# A helical minibinder against ArsD

The surface of ArsD covered by this minibinder was mostly helical, with exposed hydrophobic side chains, several lysines around them and short loops at the margins. ArsD is a bacterial metallochaperone that delivers arsenite to an efflux pump.

Target sequence: MNKIVFEIFDPALCCSTGVCGPNSDEKLIKMRDLIDKLKSDFGERVEIKRQSISQEPKKFLENFSVQILIKNEGKAALPVCILDGKVITYGRYPEVKEIYDYISKKMKLQ

Starting binder, 78 residues: SKYEEYERLTKEALEKIKKIVIEEHRKKGLSDEEVRKLFFKLLGEYIEEIFKDEPEAFIEFTDLIFETFEKVMKEVNQ

A model of the two together, with the target as the first chain:
Amino acid sequence: MNKIVFEIFDPALCCSTGVCGPNSDEKLIKMRDLIDKLKSDFGERVEIKRQSISQEPKKFLENFSVQILIKNEGKAALPVCILDGKVITYGRYPEVKEIYDYISKKMKLQ
Amino acid sequence: SKYEEYERLTKEALEKIKKIVIEEHRKKGLSDEEVRKLFFKLLGEYIEEIFKDEPEAFIEFTDLIFETFEKVMKEVNQ
Repeated sequence: MNKIVFEIFDPALCCSTGVCGPNSDEKLIKMRDLIDKLKSDFGERVEIKRQSISQEPKKFLENFSVQILIKNEGKAALPVCILDGKVITYGRYPEVKEIYDYISKKMKLQ
Repeated sequence: SKYEEYERLTKEALEKIKKIVIEEHRKKGLSDEEVRKLFFKLLGEYIEEIFKDEPEAFIEFTDLIFETFEKVMKEVNQ
């Protein structure tokens, strides 16, 4: 396996016409910073795939892990975050430690 | 209403998908995994068409979708 693949299946984000809640903006900024950190630390060894339900709903049904979570939890399943095909969090974005602990185990860097 | 139109189109798509999947199983003897992959591949194509103006709305129909999928799985395994 040449790359670590990090997949993010996002819920519908705030519309361009309205006010987004402050927690939504904070979470999006935090996730952007996490993605930037991953790219900085791993370069081309990490691939980020981000899917928005607003733009690519088909992708949410084609992924079996996402499919099952949506069946069981509905919209509360989102966001779903998957690292190398394994769900690491759902219903929230992961913390930096959760991502890096998984990567360390996968690469046996500890 | 818009919901009623989505429901009607989703039901029509699910009936077509069910027929296709069952016929393909009868021809080839699909495994459970192959049935699931085919069903949801076809569904994804219909969902992009039906919900193009409001993509997240398909989640409102997940009960209908999975109920239909369960019926297909029962039929192909009986």

All structures and binding judgments here came from computation, not from experimental measurement.

The starting binder met the target with its second and third helices. From helix 2, Arg36 lay against target Phe64, Leu43 against Leu61, and Glu48 against Lys58. Helix 3 contributed Pro55, Glu56, Phe58, Ile59 and Phe66. Each mutant was made from, and compared with, the best design so far, called the current lead.

## The patch around target Ile53 and Leu61

Phe58 to Met together with Ile59 to Val, both in binder helix 3, ranked worse than the starting design. Phe58 had covered target Ile53, Pro57 and Leu61, while Ile59 had met Ile53, Gly74 and Lys75. The mutant could not be placed reliably on ArsD. Trimming two adjacent hydrophobic side chains may have left the patch underfilled, though neither mutation could be blamed alone.

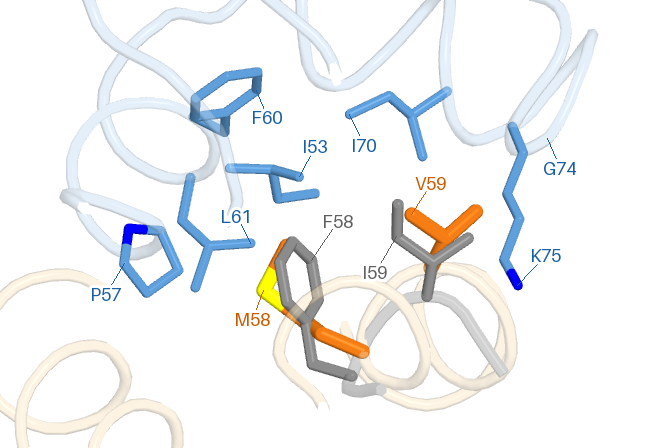
Phe58 to Met and Ile59 to Val, with old side chains in gray, new ones in orange, and target residues including Ile53, Pro57, Leu61 and Lys75 in blue. These views use one predicted model apiece and draw its polar contacts as dashes; the description keeps to bonds found in a majority of the models.

## The edge at target Lys58

The pairing of Glu48 to Trp in helix 2 with Phe66 to Asp in helix 3 was inferior by the score. Glu48 had rested on target Lys58 and Phe66 on target Gln67, and no dependable arrangement emerged for their replacements. A bulky indole at one site, or a carboxylate in place of an aromatic ring at the other, could have been responsible.

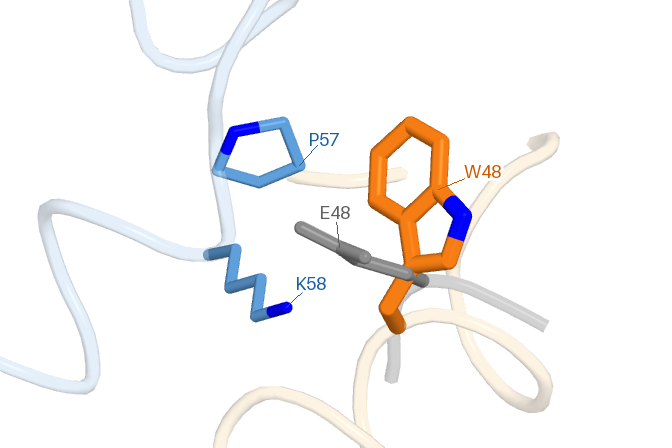
Glu48 to Trp beside target Pro57 and Lys58.

Glu48 to Ala, made alone, was predicted to impair binding. It removed most of the side chain lying against target Lys58, along with a complementary charge. That loss may have mattered in this background, but the mutant's position was too uncertain to tell.

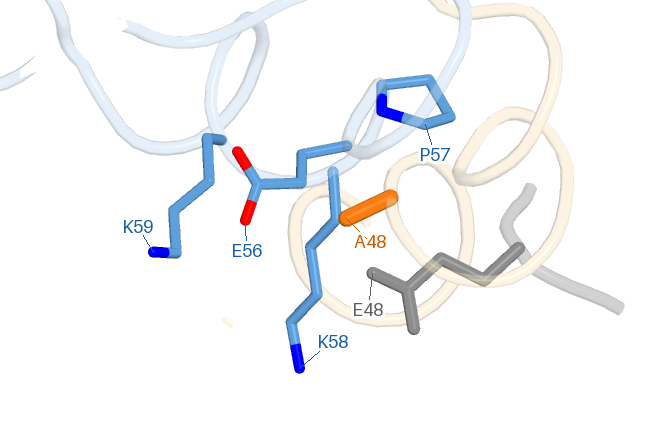
Glu48 to Ala, overlaid on the earlier design's pose, near target Pro57 and Lys58.

Glu45 to Met, also in helix 2, ranked worse. Glu45 had made no consistent contact with ArsD, and the mutant gave no trustworthy complex, so contacts did not explain the result. The starting design remained the current lead.

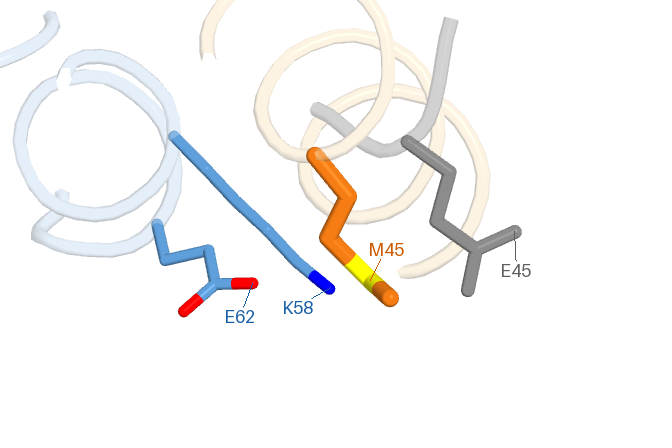
Glu45 to Met, superimposed on the earlier design's pose, with target Lys58 and Glu62.

## The loop at target Ser54

Pro55 to Leu, at the beginning of binder helix 3, was superior by the score. Proline had touched only target Ser54, whereas leucine also reached Gln55 and Pro57. Next door, binder Glu56 gained target Ser54 and lost Lys75. The longer nonpolar side chain plausibly covered more of this margin, and Leu55 was carried forward.

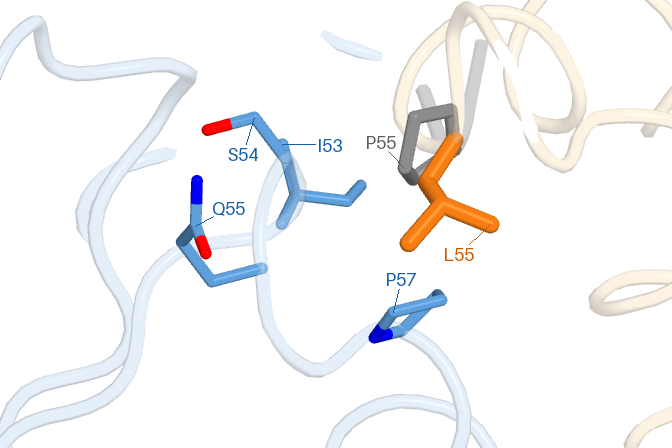
Pro55 to Leu against target Ile53, Ser54, Gln55 and Pro57.

## The helical face from target Lys58 to Gln67

With Phe40 to Arg in helix 2, the design ranked far worse than the current lead. The phenyl ring had lain across target Leu61 and Gln67, and the arginine mutant found no well-defined placement. A charged group was probably a poor substitute beside leucine, where it would have to shed water with little compensation.

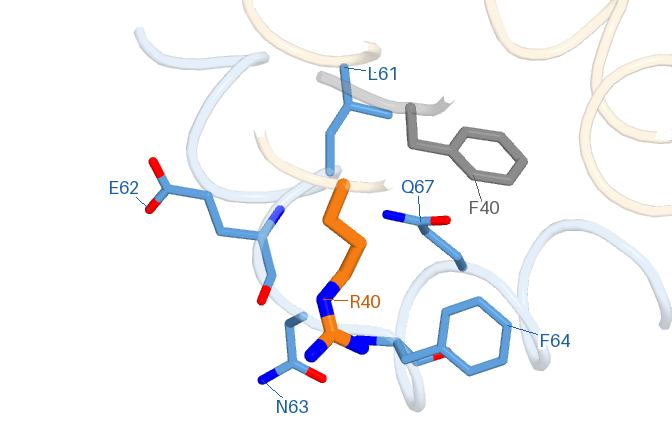
Phe40 to Arg facing target Leu61, Glu62, Phe64 and Gln67.

Glu48 to Ala, now in the presence of Leu55, was predicted to improve binding. Alanine still touched target Lys58. Binder Phe40 gained target Glu62 and Phe64, and binder Ile47 shifted from target Pro57 to Leu61, while binder Glu56 lost target Ala12 and Ser54. The smaller side chain may have let helix 2 settle onto the hydrophobic face. Since the same mutation had been unfavorable with Pro55, its benefit depended on the surrounding sequence. The current lead now carried Ala48 and Leu55.

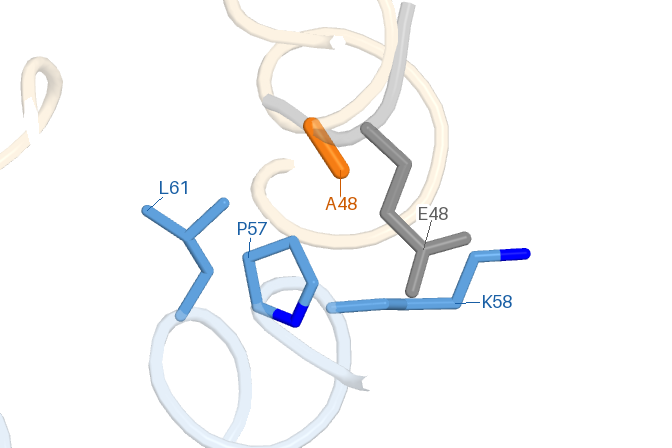
Glu48 to Ala, with the old binder overlaid on the new pose, near target Pro57, Lys58 and Leu61.

Arg36 to Asp, earlier in helix 2, was greatly inferior by the score. Arginine had leaned on target Phe64, an aromatic partner well suited to its long chain and flat cationic end. Short, anionic aspartate presumably could not do the same, although its contacts could not be modelled with confidence.

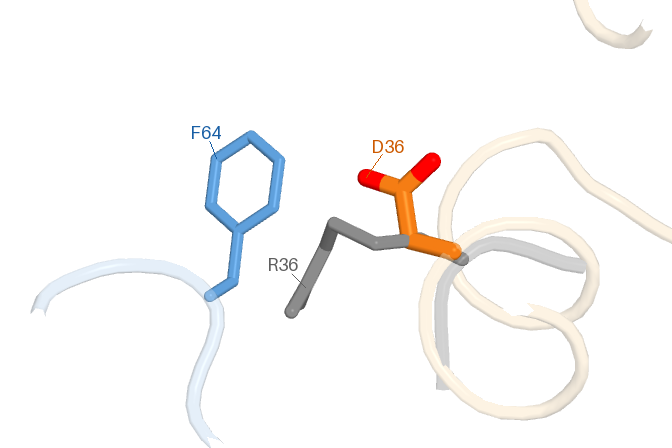
Arg36 to Asp opposite target Phe64.

Combining Ala48 to Asp with Leu55 to Trp was predicted to impair binding severely. Ala48 had adjoined target Lys58, and Leu55 had covered target Ser54 and Pro57. No reliable complex was obtained. Aspartate favors helices less than alanine does, and tryptophan may have crowded the loop, but their effects could not be separated.

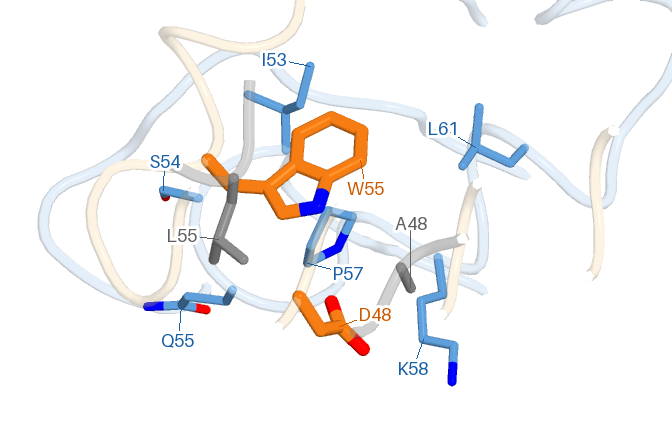
Ala48 to Asp and Leu55 to Trp near target Ser54, Pro57 and Lys58.

## The centre, between target Leu61 and Lys71

Phe58 to Met alone left the ranking essentially unchanged. The ring had touched target Ile53, Pro57, Phe60 and Leu61, of which methionine retained Ile53 and Leu61. A flexible hydrophobic side chain apparently sufficed here, but the current lead kept Phe58.

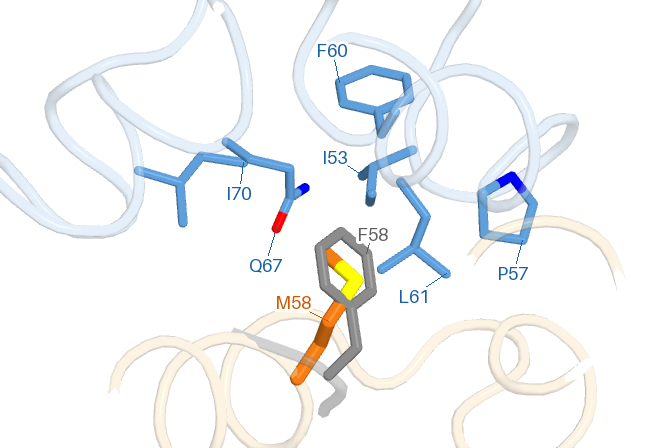
Phe58 to Met among target Ile53, Pro57, Phe60 and Leu61.

One turn along helix 3, Thr62 to Gln ranked far worse. Threonine had sat against target Lys71, and with glutamine the binder's position became uncertain. The site may have had little room for a longer side chain.

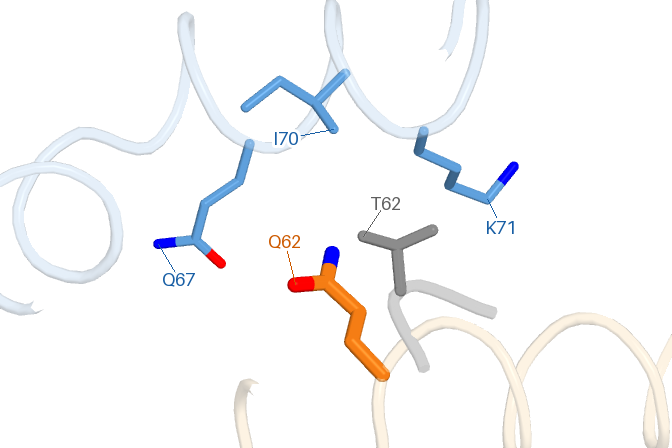
Thr62 to Gln near target Gln67, Ile70 and Lys71.

A mutant joining Leu43 to Ala in helix 2 with Phe58 to Met was about level with the current lead and was not retained. Both leucine and alanine merely grazed target Leu61, and Met58 again met target Ile53 and Leu61. Binder Ala48 and Ile59 gained target Pro57 and Gly74, respectively, while binder Glu56 lost Ile53. As Met58 alone had been neutral, the bulk of Leu43 seemed dispensable.

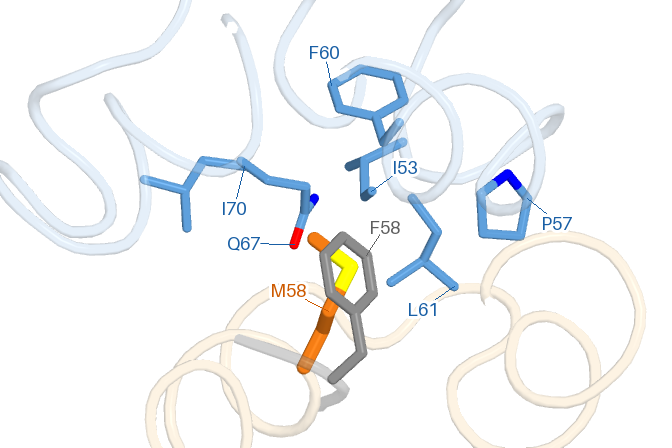
Phe58 to Met in the double mutant, with target Ile53, Pro57, Phe60 and Leu61.

Ile47 to Val in helix 2 made no appreciable difference to the score. Both side chains rested on target Leu61, suggesting that the smaller branched residue preserved the useful packing. Ile47 stayed.

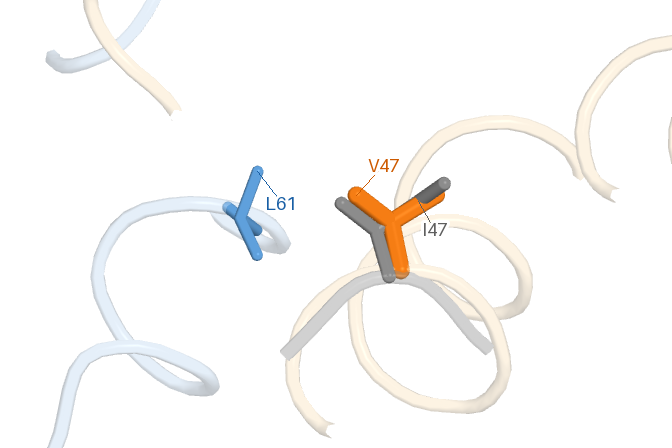
Ile47 to Val beside target Leu61.

For Asp63 to Tyr in helix 3, predicted binding was about the same. Aspartate had formed a salt bridge with target Lys71, whereas tyrosine found no lasting partner. Elsewhere, binder Phe69 reached target Phe64. Either that contact offset the loss or the salt bridge had contributed little, as is common for exposed ion pairs. The current lead kept Asp63.

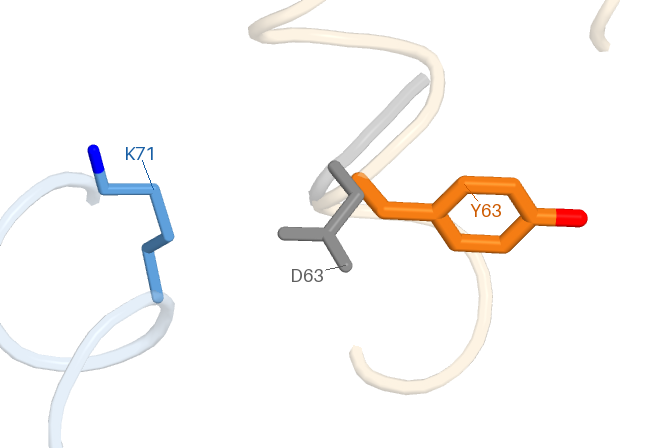
Asp63 to Tyr beside target Lys71.

Leu43 to Pro was far inferior by the score. Proline actually packed against target Leu61, which leucine had only brushed, but binder Phe40 lost target Glu62. Because alanine had been tolerated here, the likely cause lay in the backbone: proline lacks an amide hydrogen and could have distorted the middle of helix 2.

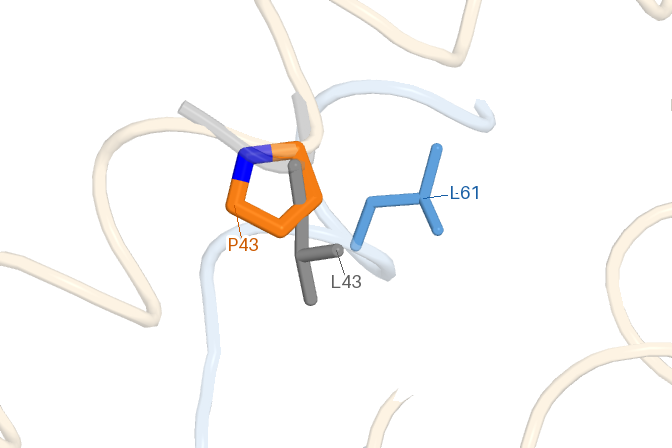
Leu43 to Pro next to target Leu61.

## The flanks of the binding helices

Tyr46 to Asn in helix 2, combined with Leu55 to Pro in helix 3, ranked far better, and both mutations entered the current lead. Neither residue at position 46 made persistent contact with ArsD. Pro55 touched target Ser54 and Pro57 just as leucine had, and binder Phe69 gained target Phe64.

This mutant differed only by Asn46 from the unfavorable Glu48 to Ala mutant of the starting design, so Asn46 made the difference in the background of Ala48 and Pro55. Direct contacts did not explain why. Removing a bulky ring may have altered how the binder's helices sat together.

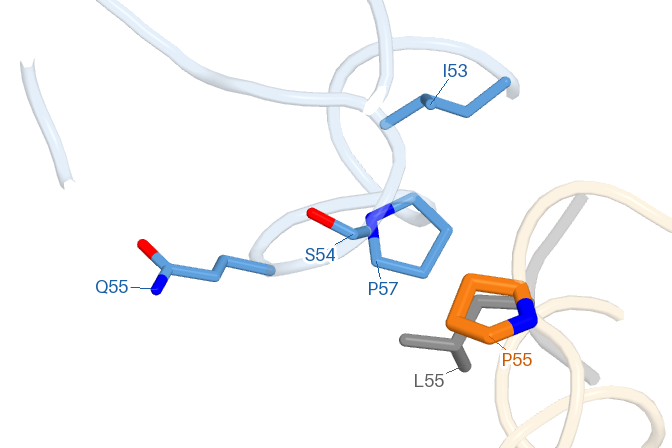
Leu55 to Pro against target Ile53, Ser54, Gln55 and Pro57.

Lys41 to Arg in helix 2 was predicted to impair binding sharply. Lysine had only skimmed target Glu62, and the mutant could not be positioned with any certainty. So slight a contact did not account for so large an effect, particularly with the charge conserved.

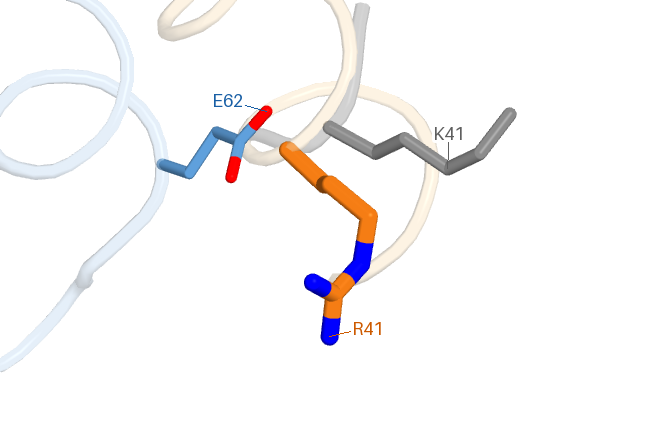
Lys41 to Arg, overlaid on the earlier design's pose, near target Glu62.

Glu45 to Lys in helix 2, together with Thr62 to Ile in helix 3, ranked far worse. Position 45 lost its glancing contact with target Lys58, while Ile62 kept target Lys71 and added Ile70. Binder Glu56 gained a hydrogen bond to the backbone of target Ala12, and binder Ile59 reached Gly74. However, binder Ala48, Pro55 and Phe58 lost target Lys58, Pro57 and Phe60, respectively. Repulsion between lysines or extra bulk at position 62 may have shifted the binder, but neither mutation was tested alone.

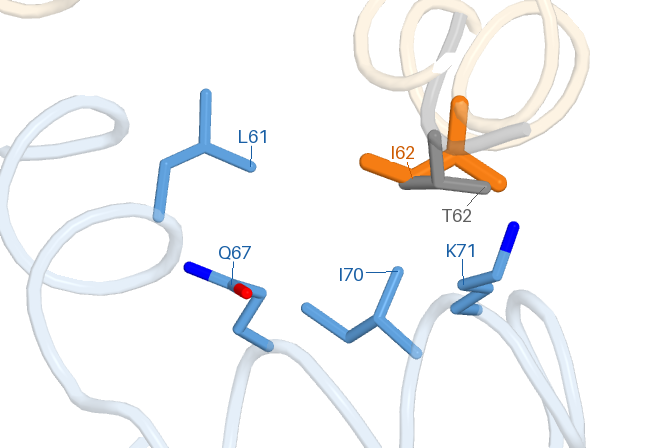
Thr62 to Ile among target Leu61, Gln67, Ile70 and Lys71.

## The interface as a whole

The best design overall was the mutant that introduced Asn46 and restored Pro55. It ranked far better than the starting binder, from which it differed only by Tyr46 to Asn and Glu48 to Ala, and its interface was predicted with confidence.

Final sequence: SKYEEYERLTKEALEKIKKIVIEEHRKKGLSDEEVRKLFFKLLGENIAEIFKDEPEAFIEFTDLIFETFEKVMKEVNQ

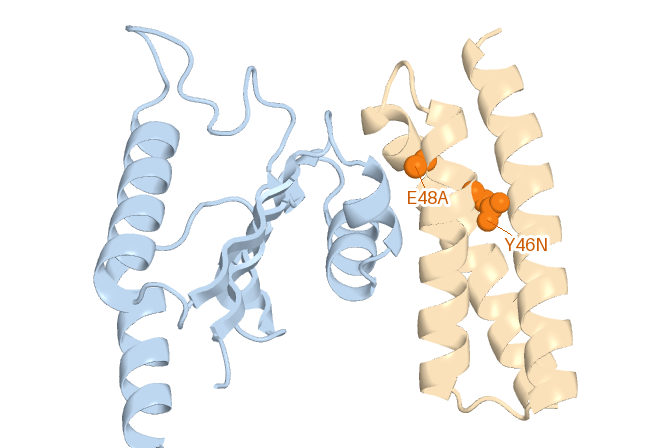
The final complex, with ArsD in pale blue, the binder in pale orange, and the changed side chains Asn46 and Ala48 as orange spheres.

The predictions favored broad hydrophobic coverage of the ArsD helical face. On binder helix 2, this meant aromatic Phe40 over target Glu62, Phe64 and Gln67, long Arg36 against Phe64, and isoleucine or valine at position 47 against Leu61. On helix 3, it meant phenylalanine or methionine at position 58 over target Ile53 and Leu61, with compact Thr62 beside Lys71. Binder Ile59 on target Ile53 and Ile70, Phe66 and Phe69 around target Phe64, and a salt bridge from binder Glu56 to target Lys75 extended the modelled interface, though their separate contributions were untested.

At the margins, the predictions favored combinations: small Ala48 was beneficial alongside either Leu55 or the pair of Asn46 and Pro55. They tolerated less bulk at binder position 43 and loss of the Asp63 salt bridge. They argued against arginine at 40 or 41, aspartate at 36, glutamine at 62, proline within helix 2 at 43, replacing Glu45, and trimming positions 58 and 59 together.